Editing a nanobody against a RidA family protein

The surface that this nanobody covered on its target, a RidA family protein from Burkholderiales, had three parts: a proline-rich loop near the N-terminus, one face of a helix, and a short loop just beyond that helix. All structures and outcomes were computed rather than measured, so each edit's effect on binding was a computational prediction.

The target sequence was: MPEFLNPPALGPSFSPYSHIARTGRGELLFIAGQVATDDQGECVGADDFDAQCHQVFANIHTALQAAGAHWRHVAQFTSYLVDREDIARFHAWRVREFPRLFPDGAYPTNTLLIIGGLVRPQFRLEVQANAVI

The starting nanobody, numbered sequentially along its chain, was: QVQLVETGGGLVQAGGSLRLSCAASGSTSGIASMGWFRQAPGKEREFVATIIVIFDITYYADSVKGRFTISRDNGKNMVYLQMHSLKPEDTAIYYCAAFKVTGGGEAGGYTYWGQGTQVTVSS

Computed backbone of the complex, before any changes:
Amino acid sequence: MPEFLNPPALGPSFSPYSHIARTGRGELLFIAGQVATDDQGECVGADDFDAQCHQVFANIHTALQAAGAHWRHVAQFTSYLVDREDIARFHAWRVREFPRLFPDGAYPTNTLLIIGGLVRPQFRLEVQANAVI
Amino acid sequence: QVQLVETGGGLVQAGGSLRLSCAASGSTSGIASMGWFRQAPGKEREFVATIIVIFDITYYADSVKGRFTISRDNGKNMVYLQMHSLKPEDTAIYYCAAFKVTGGGEAGGYTYWGQGTQVTVSS
């Protein structure tokens, strides 16, 4: 499982994430970026950013379980948004929801980017996860 | 532990103004953000506004942008929500939230919530 480090020299995080994930030996899991699709491939929450966040993280959880992993094995998220106004919504979603996923307050690292678009115009975020078992 | 106490809620007519205050006490070193959420009856708690402490950067929900202003008092761990042009749709319990980082441990941080203060906007 990753160990998370938050050196004071890098300053405090402004969102639920850590600066560093250190791992020992383990099996690497590379989870493809997830978008807000159900098990039929249809967009969930086309006009509801919070619903899309919920579906994206539910899909990551499904991938983790299929690989015999859990949230605590996640070392890194990479988060892709299409609208700068969703930065605040995603921050608030994580402040509310990440304590349930990471109850010890040990959050994975994260990179957050604003990009030109996702594979379908209805998707407002995509999240990629890497884990170590 | 961090305790958050909201004050300033009440009844106001549409078009009116209120100012909410949130005082953080206890182990307040390491608060990275403070903000406001609200919950109307029968609805999910929704984002209103936040301030990222180290950059003094603010974010607002679209429904309140231009009408509400979040600010803070560095010396007192106080956060304020100045509300203008209130609408009946702003009626909710308003909750203060703080995200505190741990400053060097494996735990990156924790979220703390206040008990809430009622805002009622009558037509």

The first trial combined A32P in CDR1 with F99V and G105E in CDR3. The binder's Phe99 had rested against target Ser15, Pro16 and Tyr107, while its Ala32 grazed Ser13 and Phe14 and its Gly105 brushed residues 4 to 6. The modelled interface after these edits was plausibly less stable. No reliable pose emerged. Valine may have been too small to replace the ring, but any of the three edits could have been responsible.

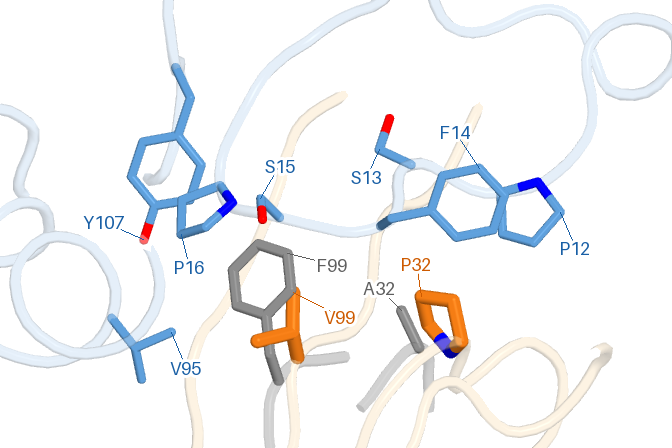
F99V and A32P are shown near target Phe14, Pro16 and Tyr107, with old side chains gray, new ones orange and target residues blue. Each close-up shows one of several predicted models, with close polar atoms joined by dashes; some don't hold up in repeat predictions, and the text doesn't count them.

The second trial made F99M alone, replacing the ring that lay against target Ser15, Pro16 and Tyr107. With methionine in place, predicted binding fell, and again the binder could not be placed with confidence. Methionine is hydrophobic but flexible, so this single edit suggested that the site needed a flat, rigid ring.

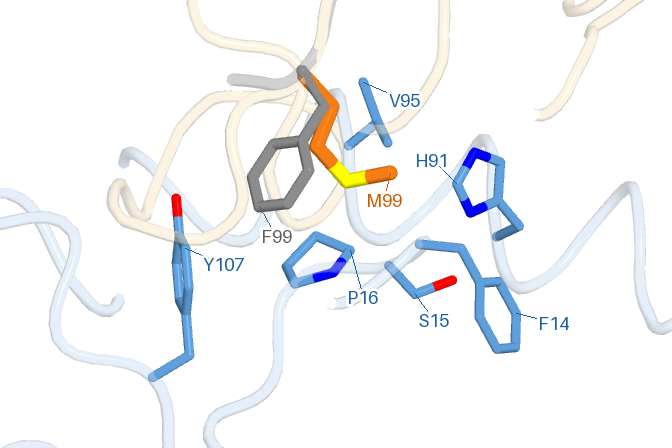
F99M is laid onto the earlier design's pose, near target Ser15, Pro16, Val95 and Tyr107.

The third trial made I52Y and Y59W in CDR2, where Ile52 had touched target Phe14 and Tyr59 had lain against Ile87 and Ala88 on the helix. This binder was predicted to engage the target less tightly than the best design so far, still the starting one. Its pose was uncertain. Both edits added bulk, so crowding was a possible cause.

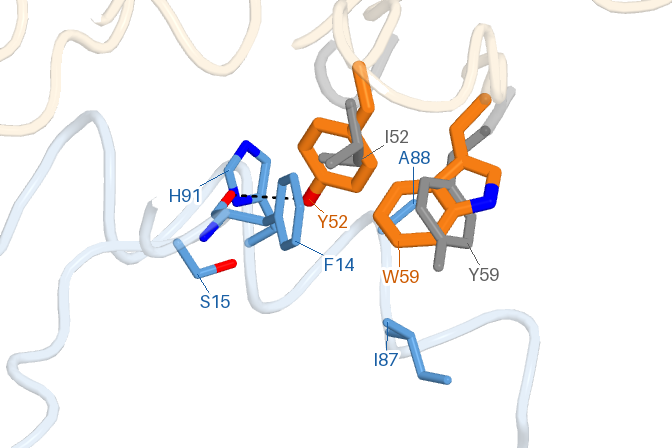
I52Y and Y59W are shown with target Phe14, Ile87, Ala88 and His91.

The fourth trial paired F99L with G109R. Phe99 had sat against target Pro16 and its neighbours, and the backbone of binder Gly109 had hydrogen-bonded to target Gly105 and Tyr107. The pair was likely a setback for predicted binding, and gave no dependable pose. Leucine removed the ring, and arginine may have fitted poorly where the backbones ran close together.

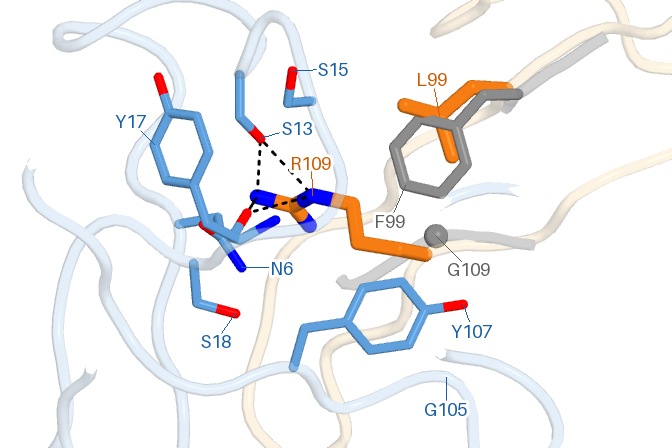
G109R and F99L are shown with target Ser15, Gly105 and Tyr107.

The fifth trial made G108A in CDR3, at a glycine whose backbone had hydrogen-bonded to that of target Gly105. The modelled interface was plausibly more stable, and the edit was carried forward. Alanine kept the bond and added contact with target Tyr107. Its methyl group probably filled a little space, and may also have stiffened this glycine-rich loop.

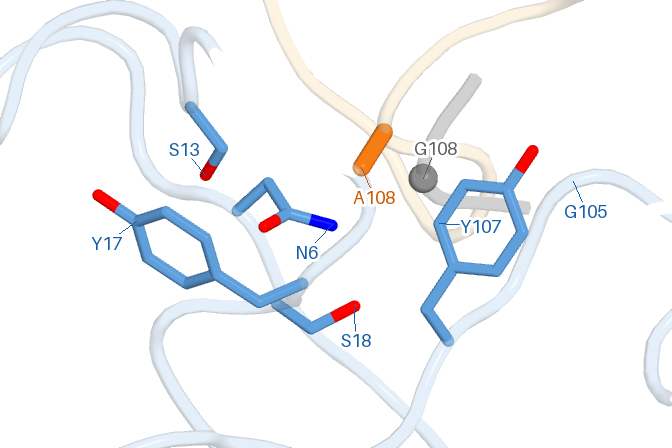
G108A is shown with target Gly105 and Tyr107.

The sixth trial combined Y59S, F99Y and G103I. The binder's Tyr59 had touched target Ala88, its Phe99 had contacted residues 14 to 16, Val95 and Tyr107, and its Gly103 had only skimmed Pro8. With these edits in place, predicted binding rose sharply, and all three were kept. Ile103 packed against target Pro8 and Pro12, whose nonpolar rings suit a branched hydrocarbon. Tyr99 retained all of the old ring's partners except Phe14. Ser59 still met Ala88, now joined by binder Thr50 and Ile52. Binder Gly104 gained a backbone hydrogen bond to target Asn6, although Ala108 lost its contact with Tyr107. Better coverage of the prolines was a reasonable explanation, but the credit belonged to the set.

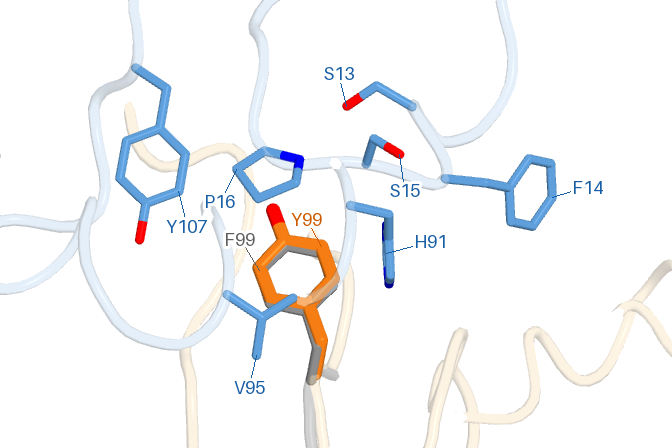
F99Y is shown with target Ser15, Pro16, Val95 and Tyr107.

The seventh trial made G104W and Y110F in CDR3. Binder Gly104 had bonded to the backbone of target Asn6, and Tyr110 had rested on target Gly105. The variant was predicted to hold the target less tightly than the best design so far. Phe110 touched target Asp104 and Gly105, but Trp104 found no lasting partner, and the binder's neighbouring Gly105 also lost its bonds to Asn6. The turn may have depended on a backbone shape that glycine adopts easily.

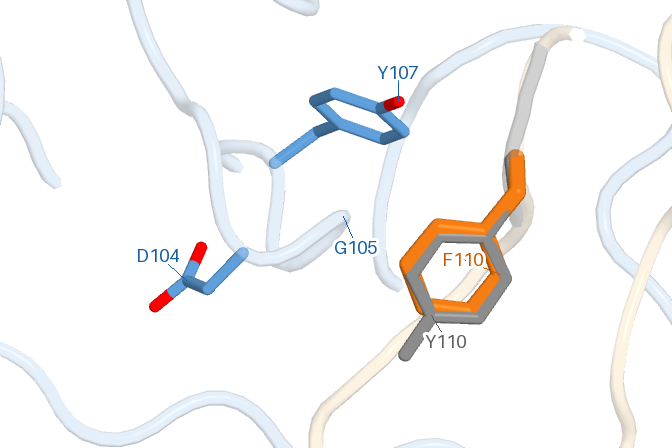
Y110F is shown with target Asp104, Gly105 and Tyr107.

The eighth trial combined S33D in CDR1, I57W in CDR2 and G104N. Ser33 had touched and hydrogen-bonded to target His91, Ile57 had grazed Ala88, and Gly104 had bonded to Asn6. The set was likely a large setback for predicted binding. Asp33 preserved the His91 contacts, but neither Trp57 nor Asn104 held a partner. Binder Ala32 also came off target Phe14, and Thr50 off Ala88 and Ala92, which suggested poorer seating on both loop and helix.

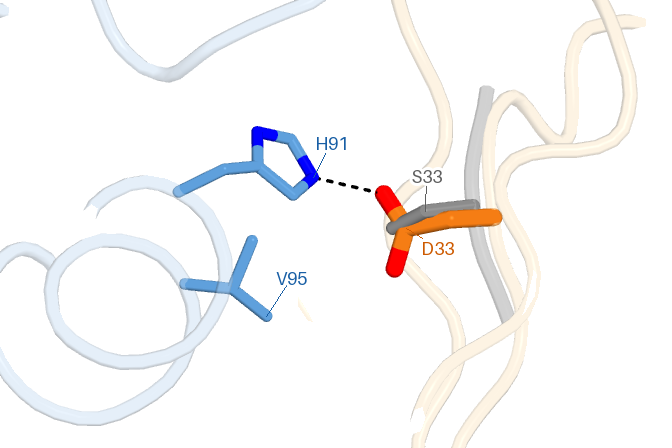
S33D is shown with target His91 and Val95.

The ninth trial made I52V, G104M and Y110R. These binder positions had touched, respectively, target Ala88 and His91, the Asn6 backbone, and Gly105. The modelled interface was plausibly much less stable. Val52 kept only His91, and Met104 and Arg110 made no persistent contacts. Nearby CDR3 residues lost contacts with target Phe4, Asn6 and Pro8. Three different replacements of Gly104 had now accompanied a lost bond to Asn6, which pointed to a need for glycine, though none was tested alone.

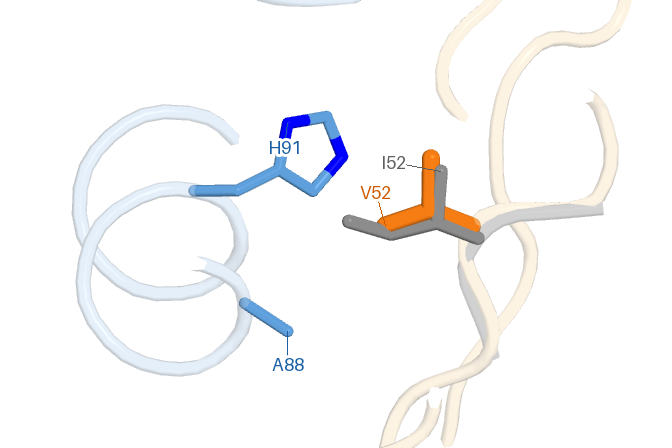
I52V is shown with target Ala88 and His91.

The tenth trial paired A107S with T111I in CDR3. Binder Ala107 had rested on target Gly105, while Thr111 had both touched Val95 and hydrogen-bonded to its backbone. With the pair in place, predicted binding fell steeply. Ser107 added a bond to the backbone of target Asp104, and Ile111 packed on Val95 and Pro99 but had no hydroxyl to bond with. Binder Glu106 also lost contact with target Glu3 and Ala106. The new contacts apparently did not make up for these losses.

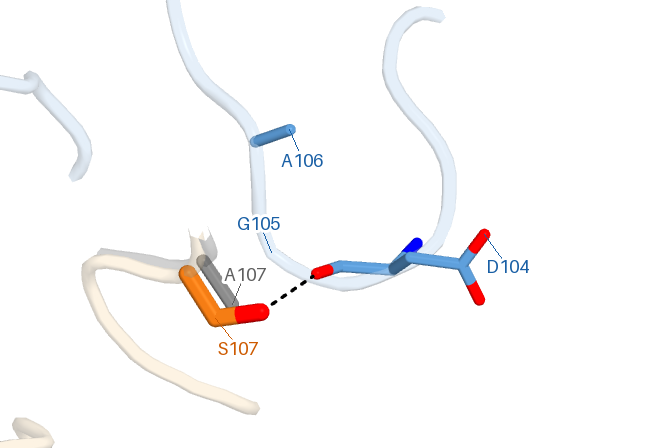
A107S is shown with target Asp104, Gly105 and Ala106.

The eleventh trial combined T50N in CDR2 with E106Q and T111I. Thr50 had lain against target Ala88 and Ala92, and Thr111 had bonded to Val95. Binder Glu106 had touched target Glu3, Phe4 and Ala106, hydrogen-bonded to Phe4 and Asn6, and formed a salt bridge with Arg72. This binder was predicted to engage the target far less tightly than the best design so far. Asn50 traded packing on Ala88 for a bond to its backbone. Neutral Gln106 lost the salt bridge, the Phe4 bond and the Ala106 contact, and Ile111 again lacked the Val95 bond. That shared loss made the threonine hydroxyl look valuable, without proving it.

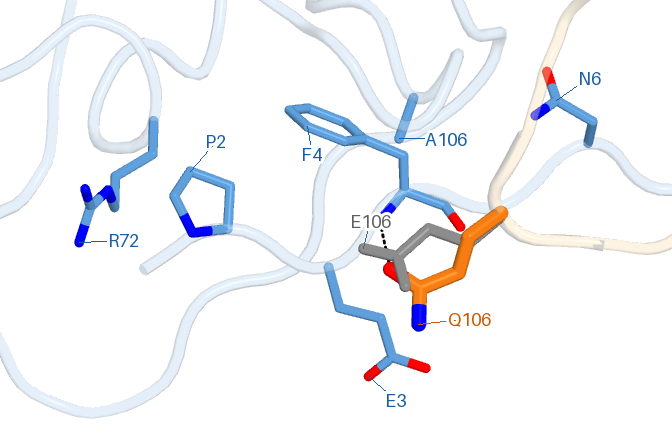
E106Q is shown with target Glu3, Phe4, Asn6 and Arg72.

The twelfth trial made I52V and S59G in CDR2. Both old side chains had touched target Ala88, and Ile52 had also reached His91. The pair was likely an improvement in predicted binding, and both edits were carried forward. Val52 kept His91, while Gly59 only brushed Ala88. In the framework, Tyr60 gained a backbone bond to target Arg89 and Asp62 a salt bridge with Arg124, though Lys65 came near the like-charged Arg89. Smaller side chains may have eased the fit against the helix, but those same framework contacts had appeared in losing variants and could not alone explain the gain. The result also suggested that I52V was not the main problem in the ninth trial.

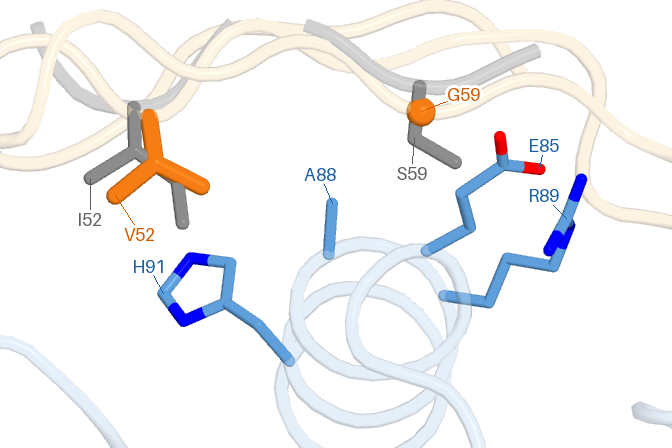
I52V and S59G are shown with target Ala88, Arg89 and His91.

The thirteenth trial made V101S in CDR3, where valine had packed on target Pro12. The modelled interface was plausibly as stable as before, and valine stayed. Ser101 hydrogen-bonded to the backbone of target Ser13, and binder Tyr99 to that of Ser15. These bonds may have roughly offset the lost nonpolar contact.

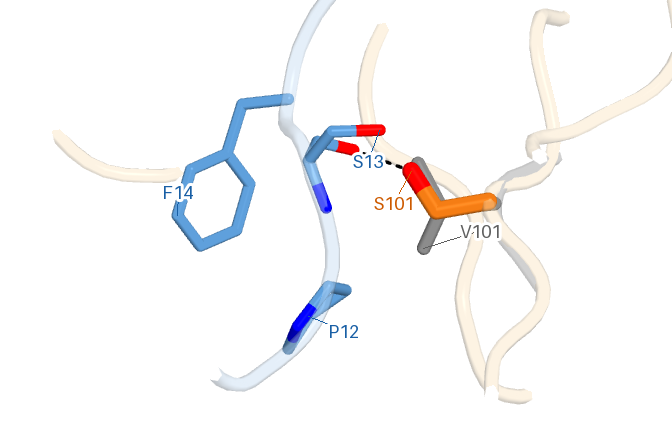
V101S is shown with target Pro12, Ser13 and Phe14.

The fourteenth trial paired Y99M with A108K. Tyr99 had contacted target Ser15, Pro16, Val95 and Tyr107, and Ala108 had bonded to the backbone of target Gly105. With these edits in place, predicted binding fell sharply, and no trustworthy pose remained. This agreed with every earlier removal of the ring at position 99, although a long, charged lysine could have contributed.

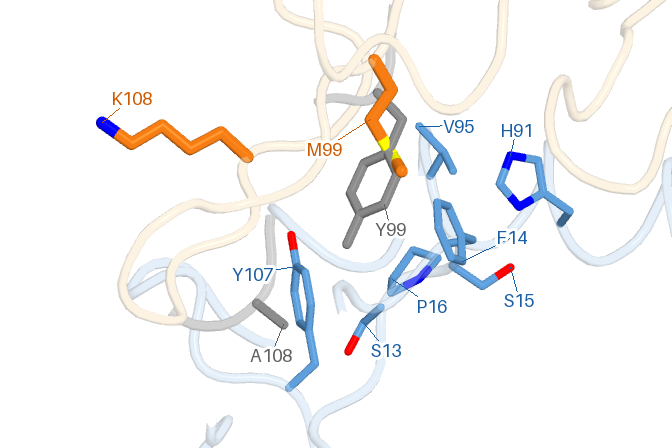
Y99M and A108K are shown with target Ser15, Pro16, Val95 and Tyr107.

The fifteenth trial made T58F in CDR2, at a threonine that had scarcely reached target Ala88. The variant was predicted to bind about as tightly as the best design so far, and was not kept. Phe58 was just as marginal, probably because this side chain lay outside the main contact. A backbone bond from binder Arg45 to target Arg96 appeared without evident benefit.

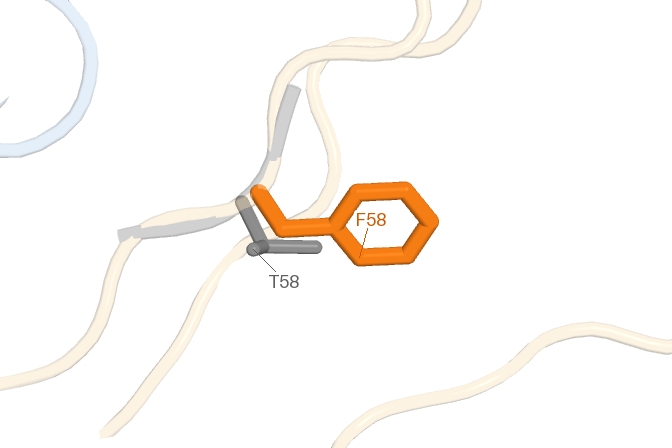
T58F is shown, with no target residue close enough to be drawn.

The sixteenth trial made V101W, replacing the valine on target Pro12. It was likely a wash for predicted binding, so valine stayed. Trp101 reached both Pro12 and Phe14, and binder Tyr99 and Tyr110 gained contacts too. The contacts did not explain the lack of gain, but with serine also tolerated, position 101 appeared permissive.

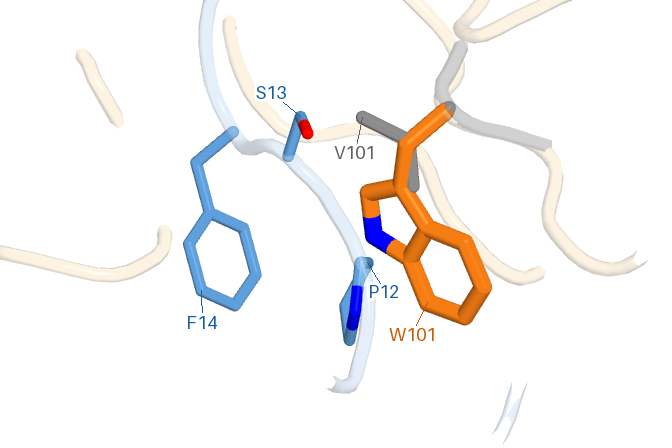
V101W is shown with target Pro12, Ser13 and Phe14.

The best design overall came from the twelfth trial and carried I52V, Y59G, F99Y, G103I and G108A relative to the start. Its interface was modelled with confidence, and it was predicted to bind far better than the starting nanobody.

Its sequence was: QVQLVETGGGLVQAGGSLRLSCAASGSTSGIASMGWFRQAPGKEREFVATIVVIFDITGYADSVKGRFTISRDNGKNMVYLQMHSLKPEDTAIYYCAAYKVTIGGEAAGYTYWGQGTQVTVSS

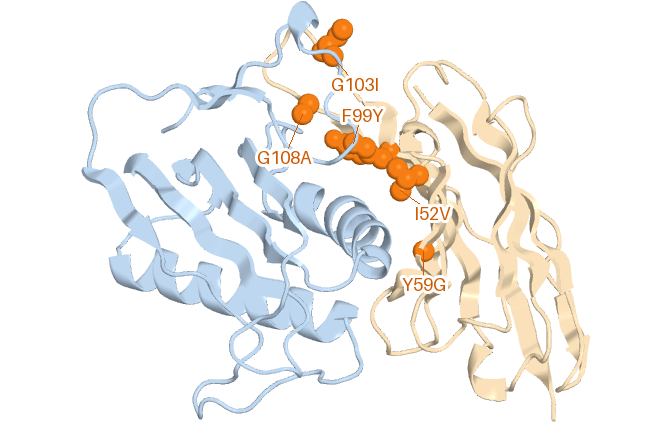
The whole final complex is shown, target pale blue and binder pale orange, with side chains that differ from the start as orange spheres.

Against this target, the predictions favored an aromatic ring at binder position 99, facing target Pro16, Val95 and Tyr107, and a small alanine at 108. Less certainly, because the edits came in groups, they favored a branched hydrophobic residue at 103 against the target's prolines, glycine at 104 beside target Asn6, glutamate at 106 by the N-terminal strand, and threonine at 111 to bond with target Val95. Along the helix, they favored compact residues at binder positions 52 and 59, while 58 and 101 tolerated change without benefit. The clearest thing to avoid was a nonaromatic residue at 99, followed by added bulk against the helix and edits that cost hydrogen bonds to the target's backbone at Asn6 or Val95.